Biochemist: How does the starting nanobody sit on its target, a bacterial YqcC-like domain-containing protein?

Target: MNPTEQPQDGEIAGNPYDELRALLARLEATMKAADLWRMDTPSPQAFMSVEPFCVDRMDMGQWLRFVFIARLQALCDARAPFPAKCEVAPAIEAWLKDARPERRVAMTEVIREIDTLITTH

Starting nanobody: EVKLVESGGGLVQPGGSLRLSCAASGRTDSITVTGWYRQTPGKQRDLVAGIFRDGSAFYGDSVKGRFTISRDNTKNTVYLQMNSLKPEDTAVYYCAATHHDAYIGLAERYWGQGTQVTVSS

Predicted complex (target, then binder):
């Protein structure tokens, strides 16, 4: 989603990797503001988990930072093709179901924008 | 679908060495991490070592310094070099490959049939 409200003469359609990088930066800022930005890296063995979101081996904040954001940053860096579907926002909403509403809404909104960008681009 | 075939097991004296191989076929481009587990009768499978697509590796404490995991990307094959073998290393060794779909938070693991390693005088 291009934040520019008015396109300039000759403006090129937004680069989806630049849009994704901007959304990832916003996700990081949102996580930090919500005190969800984990500094502790999961053990390497955690990445052998087969549970949804690796829930048996790491918390969702670790999964977001060290799996989701890391994968999407690598995708942008390599300019790799987007996958056909990204659908993480429902899990984040469930994870934060008992959190203060403003925290849940802010997190869900940014993740939903990422899901939509990837799925519809 | 991923198919894994282990080889290289056998009988060896304490202090000896063996090299296990795990050849992967099928949709191998979807694998995020490949590892080795081992199992003695009546016990759960224990993680021995794992290797990511980028070649970074990790080990269980009981094998650090003695075992080395490596990969040959051109052959879709992962190797476990086992040195300084002890009787307690006796087990069936299973190759496992894990696919993580970070975009929907799901994972799947594929197993080989196993190869017997016996360390005995």

Structural biologist: Its CDR3 loop supplies much of the interface. Binder Y103 lies among target R71, L72, L75, P83 and C86, while binder residues 105 to 109 follow the target's stretch from M48 to F53. Binder V33, Y37 and F58 gather around target M48. Numbering is sequential along each chain, without an antibody scheme. Every structure and binding effect we discuss is computed rather than measured.

Biochemist: Round one makes two binder mutations, H to L at position 100 and G to P at position 105. H100 touches target F47 and hydrogen-bonds to the backbone of F47 and S49, while G105 pairs with target F53's backbone. Is this favourable for binding?

Structural biologist: It is predicted to be very unfavourable, so the start stays. No reliable binding arrangement emerges. Leucine cannot make histidine's side-chain hydrogen bonds, and proline restricts the backbone and lacks an amide hydrogen, so either could be responsible.

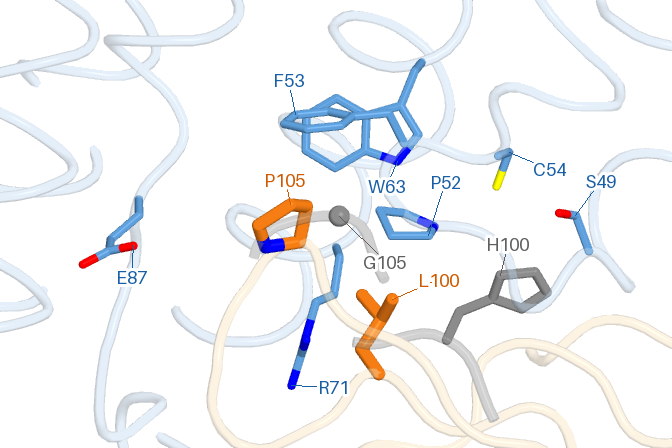
H to L at position 100 and G to P at position 105, with old side chains gray, new ones orange and target residues, including S49 and F53, blue. Only one of the repeated predictions is pictured each time, with dashes for its possible hydrogen bonds; the text counts only contacts that most of the models share.

Biochemist: Round two is Y to F at position 103, where the tyrosine touches target R71, L72, L75, P83 and C86. Is complex formation favoured or disfavoured?

Structural biologist: Favoured in the prediction, making this the best design so far. Phenylalanine keeps those contacts and a backbone hydrogen bond with target E87, and adds target I118. This largely hydrophobic pocket probably prefers a ring without a polar hydroxyl.

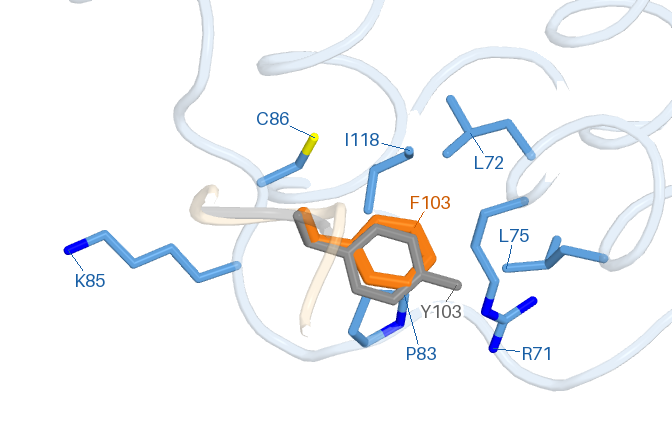
Y to F at position 103, among target L72, L75, P83 and I118.

Biochemist: Round three combines H to F at position 100, F to Y at position 103 and G to E at position 105. The old residues meet target F47 and S49, the pocket, and F53, respectively. Is this predicted to be the better binder?

Structural biologist: No, predicted far worse, with no dependable placement. It undoes the previous mutation, removes histidine's polar groups and puts a charge where glycine lies against the target. Any of these might contribute.

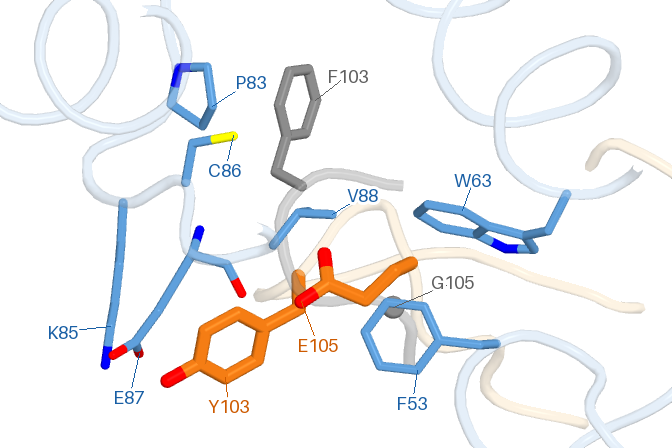
F to Y at position 103 and G to E at position 105, laid onto the earlier design's pose near target F53, C86 and E87.

Biochemist: Round four is F to L at position 103 alone, replacing the ring that spans the target pocket from R71 to I118. Does it improve binding?

Structural biologist: No, predicted binding is much worse. Leucine keeps target L72, P83, C86 and the E87 bond and gains F68, but loses R71, L75 and I118. Binder I104 picks up target K85. The smaller side chain seems to underfill the pocket.

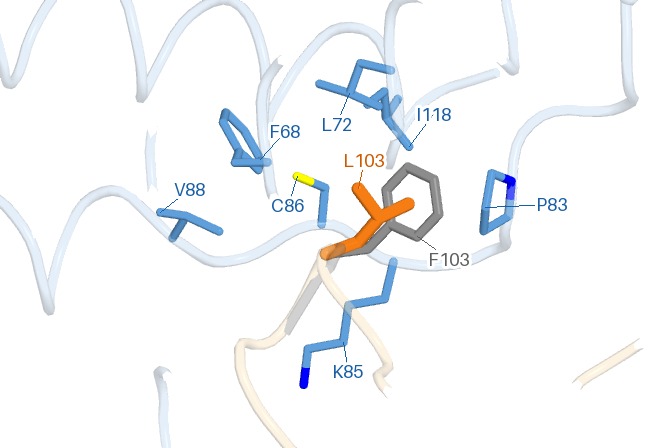
F to L at position 103, with target F68, L72, P83 and C86.

Biochemist: Round five replaces the same pocket ring, F to I at position 103. Favourable or unfavourable?

Structural biologist: Strongly unfavourable as computed, and the complex is too uncertain to read contacts from. Isoleucine is hydrophobic too, but its short, branched shape is probably a poor substitute for a flat ring.

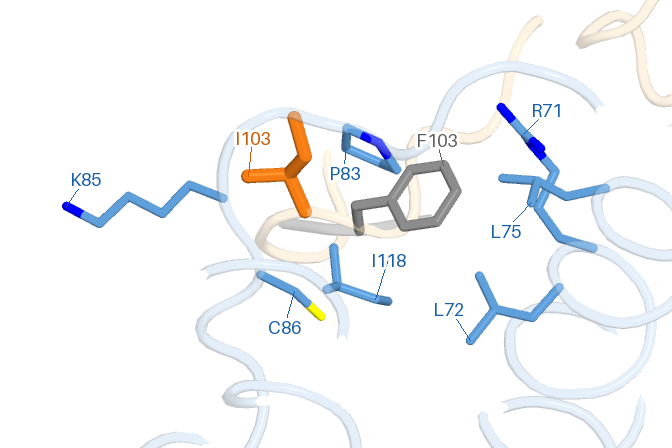
F to I at position 103, with target R71, L72, L75 and I118.

Biochemist: Round six has V to F at position 33, F to M at position 52 and F to V at position 103. Binder V33 touches target M48, binder F52 touches target P44 and F47, and F103 occupies the pocket. Is complex formation favoured?

Structural biologist: Heavily disfavoured in the prediction, with no trustworthy pose. Crowding at target M48 and the loss of two rings are plausible causes, but this round cannot separate them.

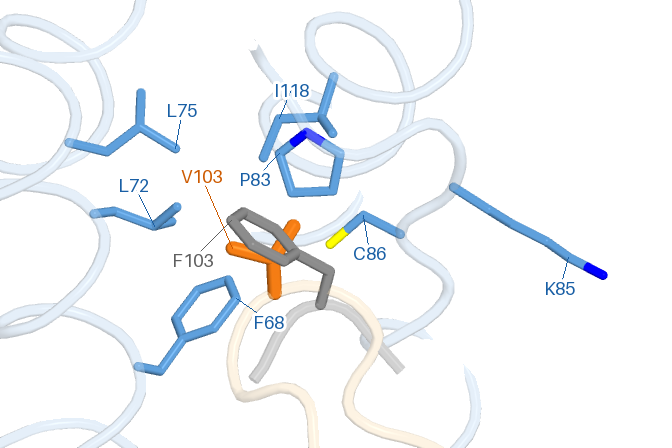
F to V at position 103, with target F68, L72, L75 and P83.

Biochemist: Round seven pairs T to D at position 32, in CDR1, with A to W at position 102. T32 has no lasting contact, and A102 touches target R71. Is this predicted to bind better?

Structural biologist: Yes, predicted better, and both mutations carry forward. W102 reaches target F47 and V67 as well as R71, while D32 makes no consistent contact. Binder I104 gains target K85, though H100 loses its bond to target S49 and F103 loses target L75 and I118. Tryptophan's broad surface may help, but so may the new charge.

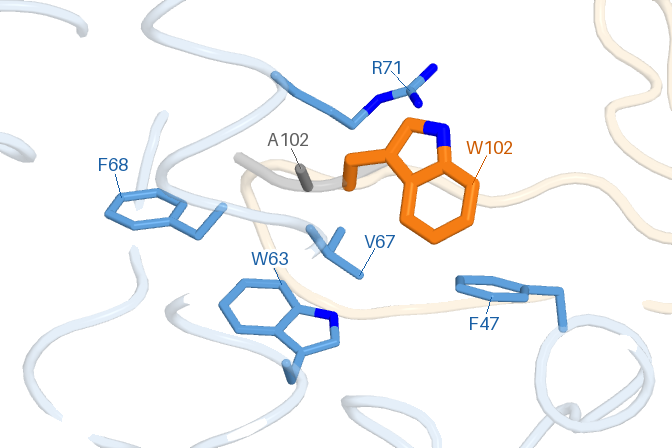
A to W at position 102, beside target F47, V67 and R71.

Biochemist: Round eight is T to V at position 98, a CDR3 residue that only grazes target F47, M48, S49 and V50. Does it improve binding?

Structural biologist: Yes, predicted binding improves, and this becomes the best design so far. Valine rests against target M48. It resembles threonine with a methyl replacing the hydroxyl, which probably suits the nonpolar methionine.

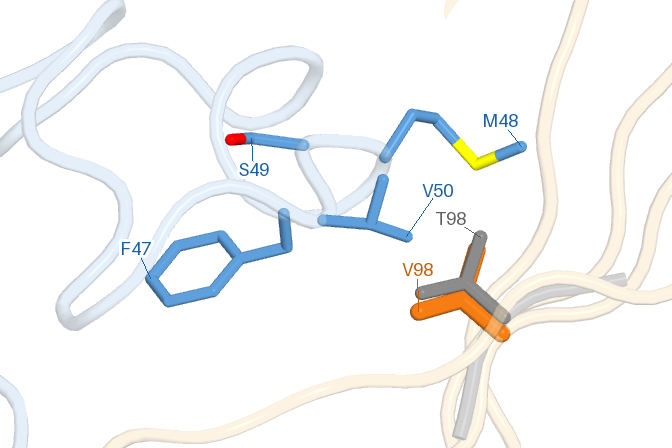
T to V at position 98, near target F47, M48, S49 and V50.

Biochemist: Round nine is G to N at position 35, where the CDR1 glycine just brushes target M48. Favourable or unfavourable?

Structural biologist: Very unfavourable in the model. Asparagine also hardly reaches M48. Binder Y37 loses target M48, and binder V33 and F52 lose target F47. Binder F52 gains target Q45 and V98 gains target V50, but binder R53 approaches the likewise positive target R71. A polar side chain here probably disturbs how the surrounding surface fits.

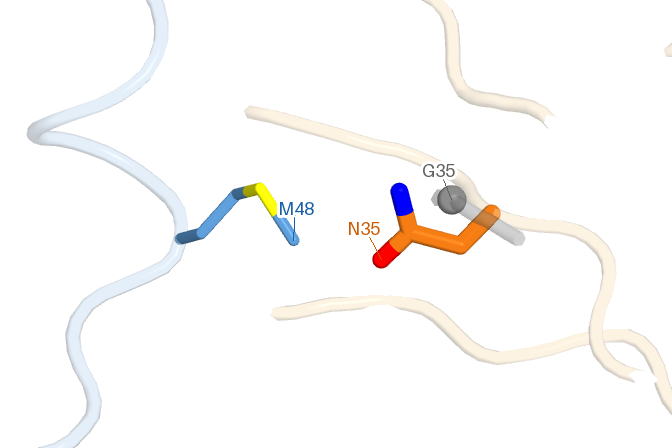
G to N at position 35, beside target M48.

Biochemist: Round ten is F to V at position 103 alone. The phenylalanine now touches target F68, R71, L72, P83 and C86 and pairs with E87's backbone. Is complex formation favoured?

Structural biologist: It is predicted to be strongly disfavoured. Valine touches only target K85, and the E87 bond is gone. Binder H100 and W102 lose target F47, and W102 also loses target V67. That suggests the ring helps seat the neighbouring loop.

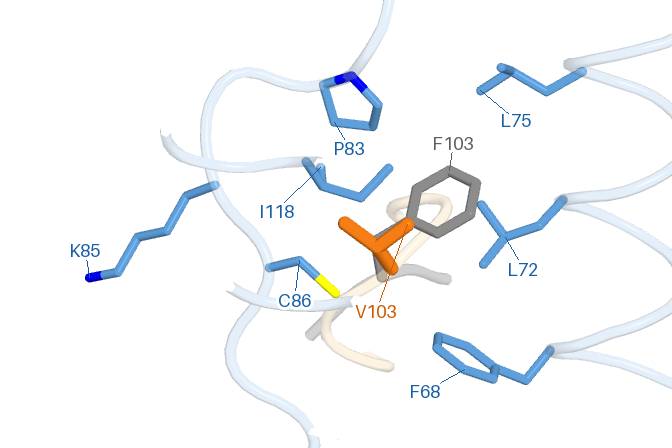
F to V at position 103, with target L72, P83, K85 and C86.

Biochemist: Round eleven combines F to I at position 58, in CDR2, with A to M at position 107. F58 lies against target P44, Q45 and M48, and A107 against target V50. Is this predicted to be the better binder?

Structural biologist: No, predicted far worse, without a credible docked arrangement. Losing the ring could weaken one patch, or methionine could crowd the other.

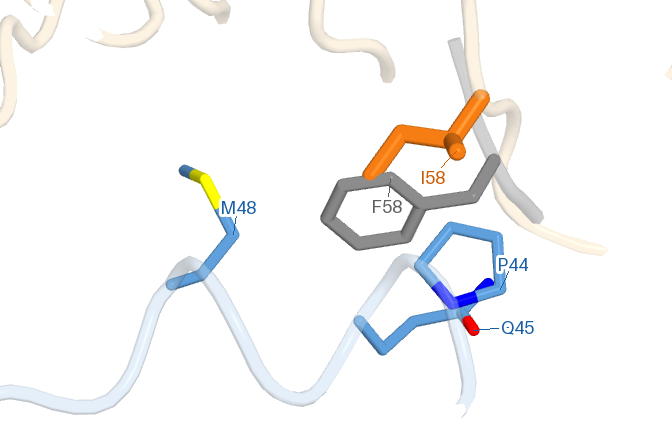
F to I at position 58, near target P44, Q45 and M48.

Biochemist: Round twelve is S to I at position 30, a CDR1 residue with no persistent target contact. Does it improve binding?

Structural biologist: No, it is computed as roughly neutral and is not kept. Isoleucine makes no stable contact either, which may be why, although binder L47 gains target M48.

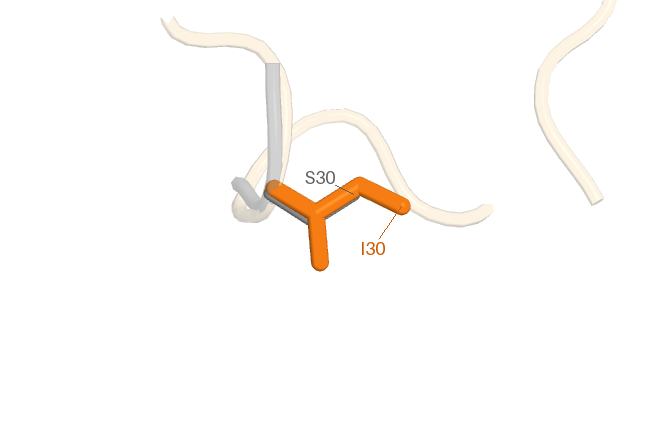
S to I at position 30, with no target residue close enough to draw.

Biochemist: Round thirteen has S to I at position 30, Y to L at position 59 and W to A at position 102. Neither S30 nor CDR2's Y59 holds a target contact, while W102 touches target F47, V67 and R71. Favourable or unfavourable?

Structural biologist: Favourable as predicted, and all three carry forward. I30 and L59 make no lasting contact, and A102 touches only target R71. That arginine now forms a salt bridge with binder D32 and a hydrogen bond with H100's backbone. Binder L47 gains target M48 as F58 loses it, H100 stops leaning on target F47, and I104 loses target K85. Removing tryptophan may free R71 for polar partners, but no single mutation can take the credit.

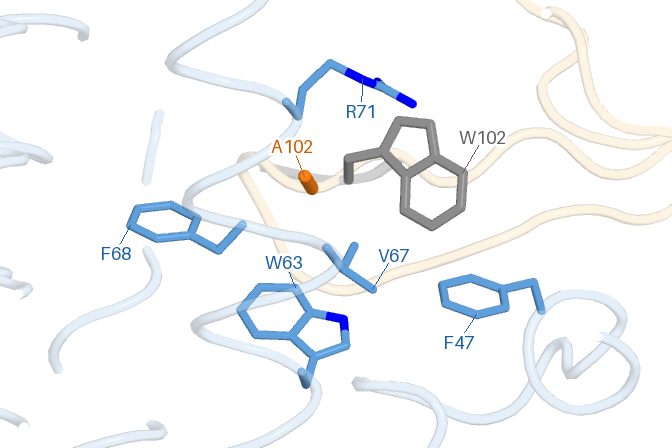
W to A at position 102, beside target F47, V67 and R71.

Biochemist: Round fourteen is V to I at position 98, where valine meets target M48. Is complex formation favoured or disfavoured?

Structural biologist: Neither; the prediction is about the same, so valine stays. Isoleucine touches target M48 and V50, and binder F58 regains M48. The site apparently tolerates the extra carbon without rewarding it.

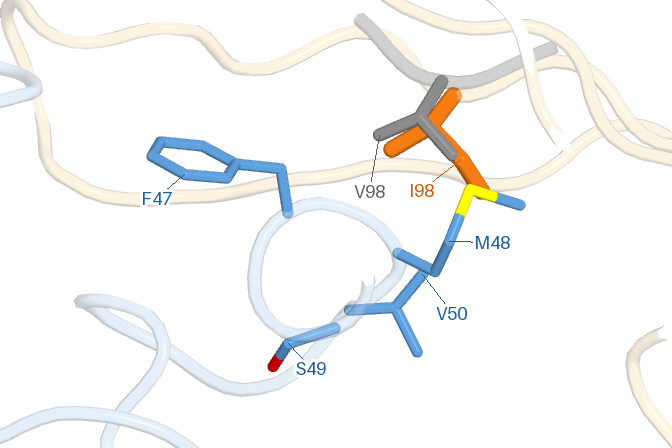
V to I at position 98, near target M48 and V50.

Biochemist: Round fifteen combines F to W at position 58, A to S at position 102 and G to P at position 105. These residues meet target P44 and Q45, R71, and F53's backbone, respectively. Is the variant predicted to bind better?

Structural biologist: No, predicted far worse, and its placement is unresolved. Proline may disrupt the backbone pairing, but G105 is never mutated alone, so that remains an inference.

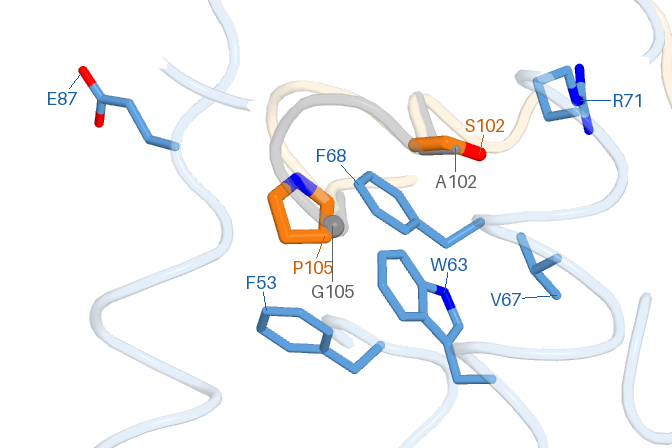
A to S at position 102 and G to P at position 105, with target F53, W63 and R71.

Biochemist: Round sixteen pairs A to L at position 96 with L to G at position 106, both in CDR3. A96 skims target M48, and L106 rests on target P52. Does this improve binding?

Structural biologist: No, expected binding is much worse. Binder L96 and F58 now touch target M48, but G106 holds no contact and F103 loses target R71. Glycine may loosen the loop while uncovering P52, or the larger residue at 96 may strain the fit.

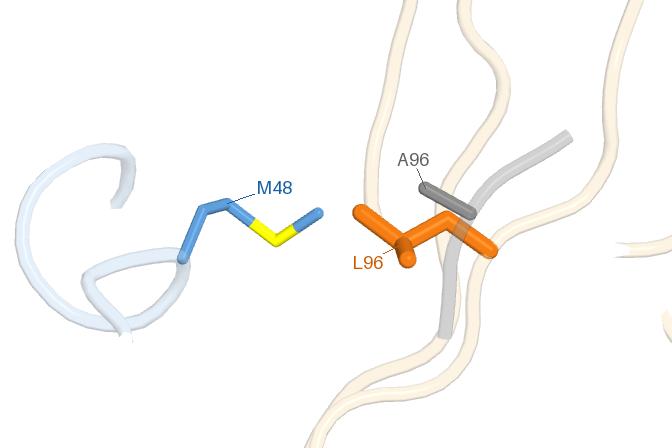
A to L at position 96, beside target M48.

Biochemist: Which design ranks best overall?

Structural biologist: The one from round thirteen, predicted to bind far better than the start, with a confidently modelled interface. It carries S to I at position 30, T to D at position 32, Y to L at position 59, T to V at position 98 and Y to F at position 103.

Its sequence is: EVKLVESGGGLVQPGGSLRLSCAASGRTDIIDVTGWYRQTPGKQRDLVAGIFRDGSAFLGDSVKGRFTISRDNTKNTVYLQMNSLKPEDTAVYYCAAVHHDAFIGLAERYWGQGTQVTVSS

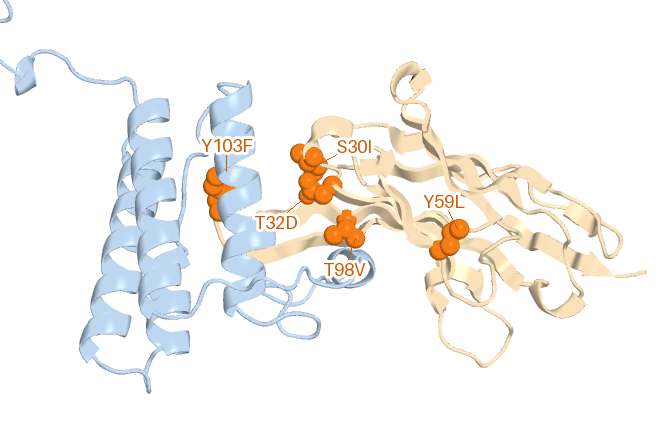
The final complex, with the target pale blue, the binder pale orange and side chains that differ from the start as orange spheres.

Biochemist: What does this target want from a binder?

Structural biologist: The predictions favour phenylalanine at binder position 103, filling the target's hydrophobic pocket, and valine or isoleucine at 98, against target M48. Binder V33, Y37, L47, F52 and F58 complete a largely nonpolar surface facing target P44 to M48. The best design also pairs aspartate at 32 with target R71 beside a small alanine at 102, and retains the hydrogen bonds of binder H100, G105 and R109 and the contacts of L106 and A107, though none of these is tested alone.

The predictions argue most clearly against leucine, isoleucine or valine at 103 and asparagine in place of glycine at 35. Combinations that replace binder F58, H100, G105 or L106 also fare poorly, so those residues are safer left in place.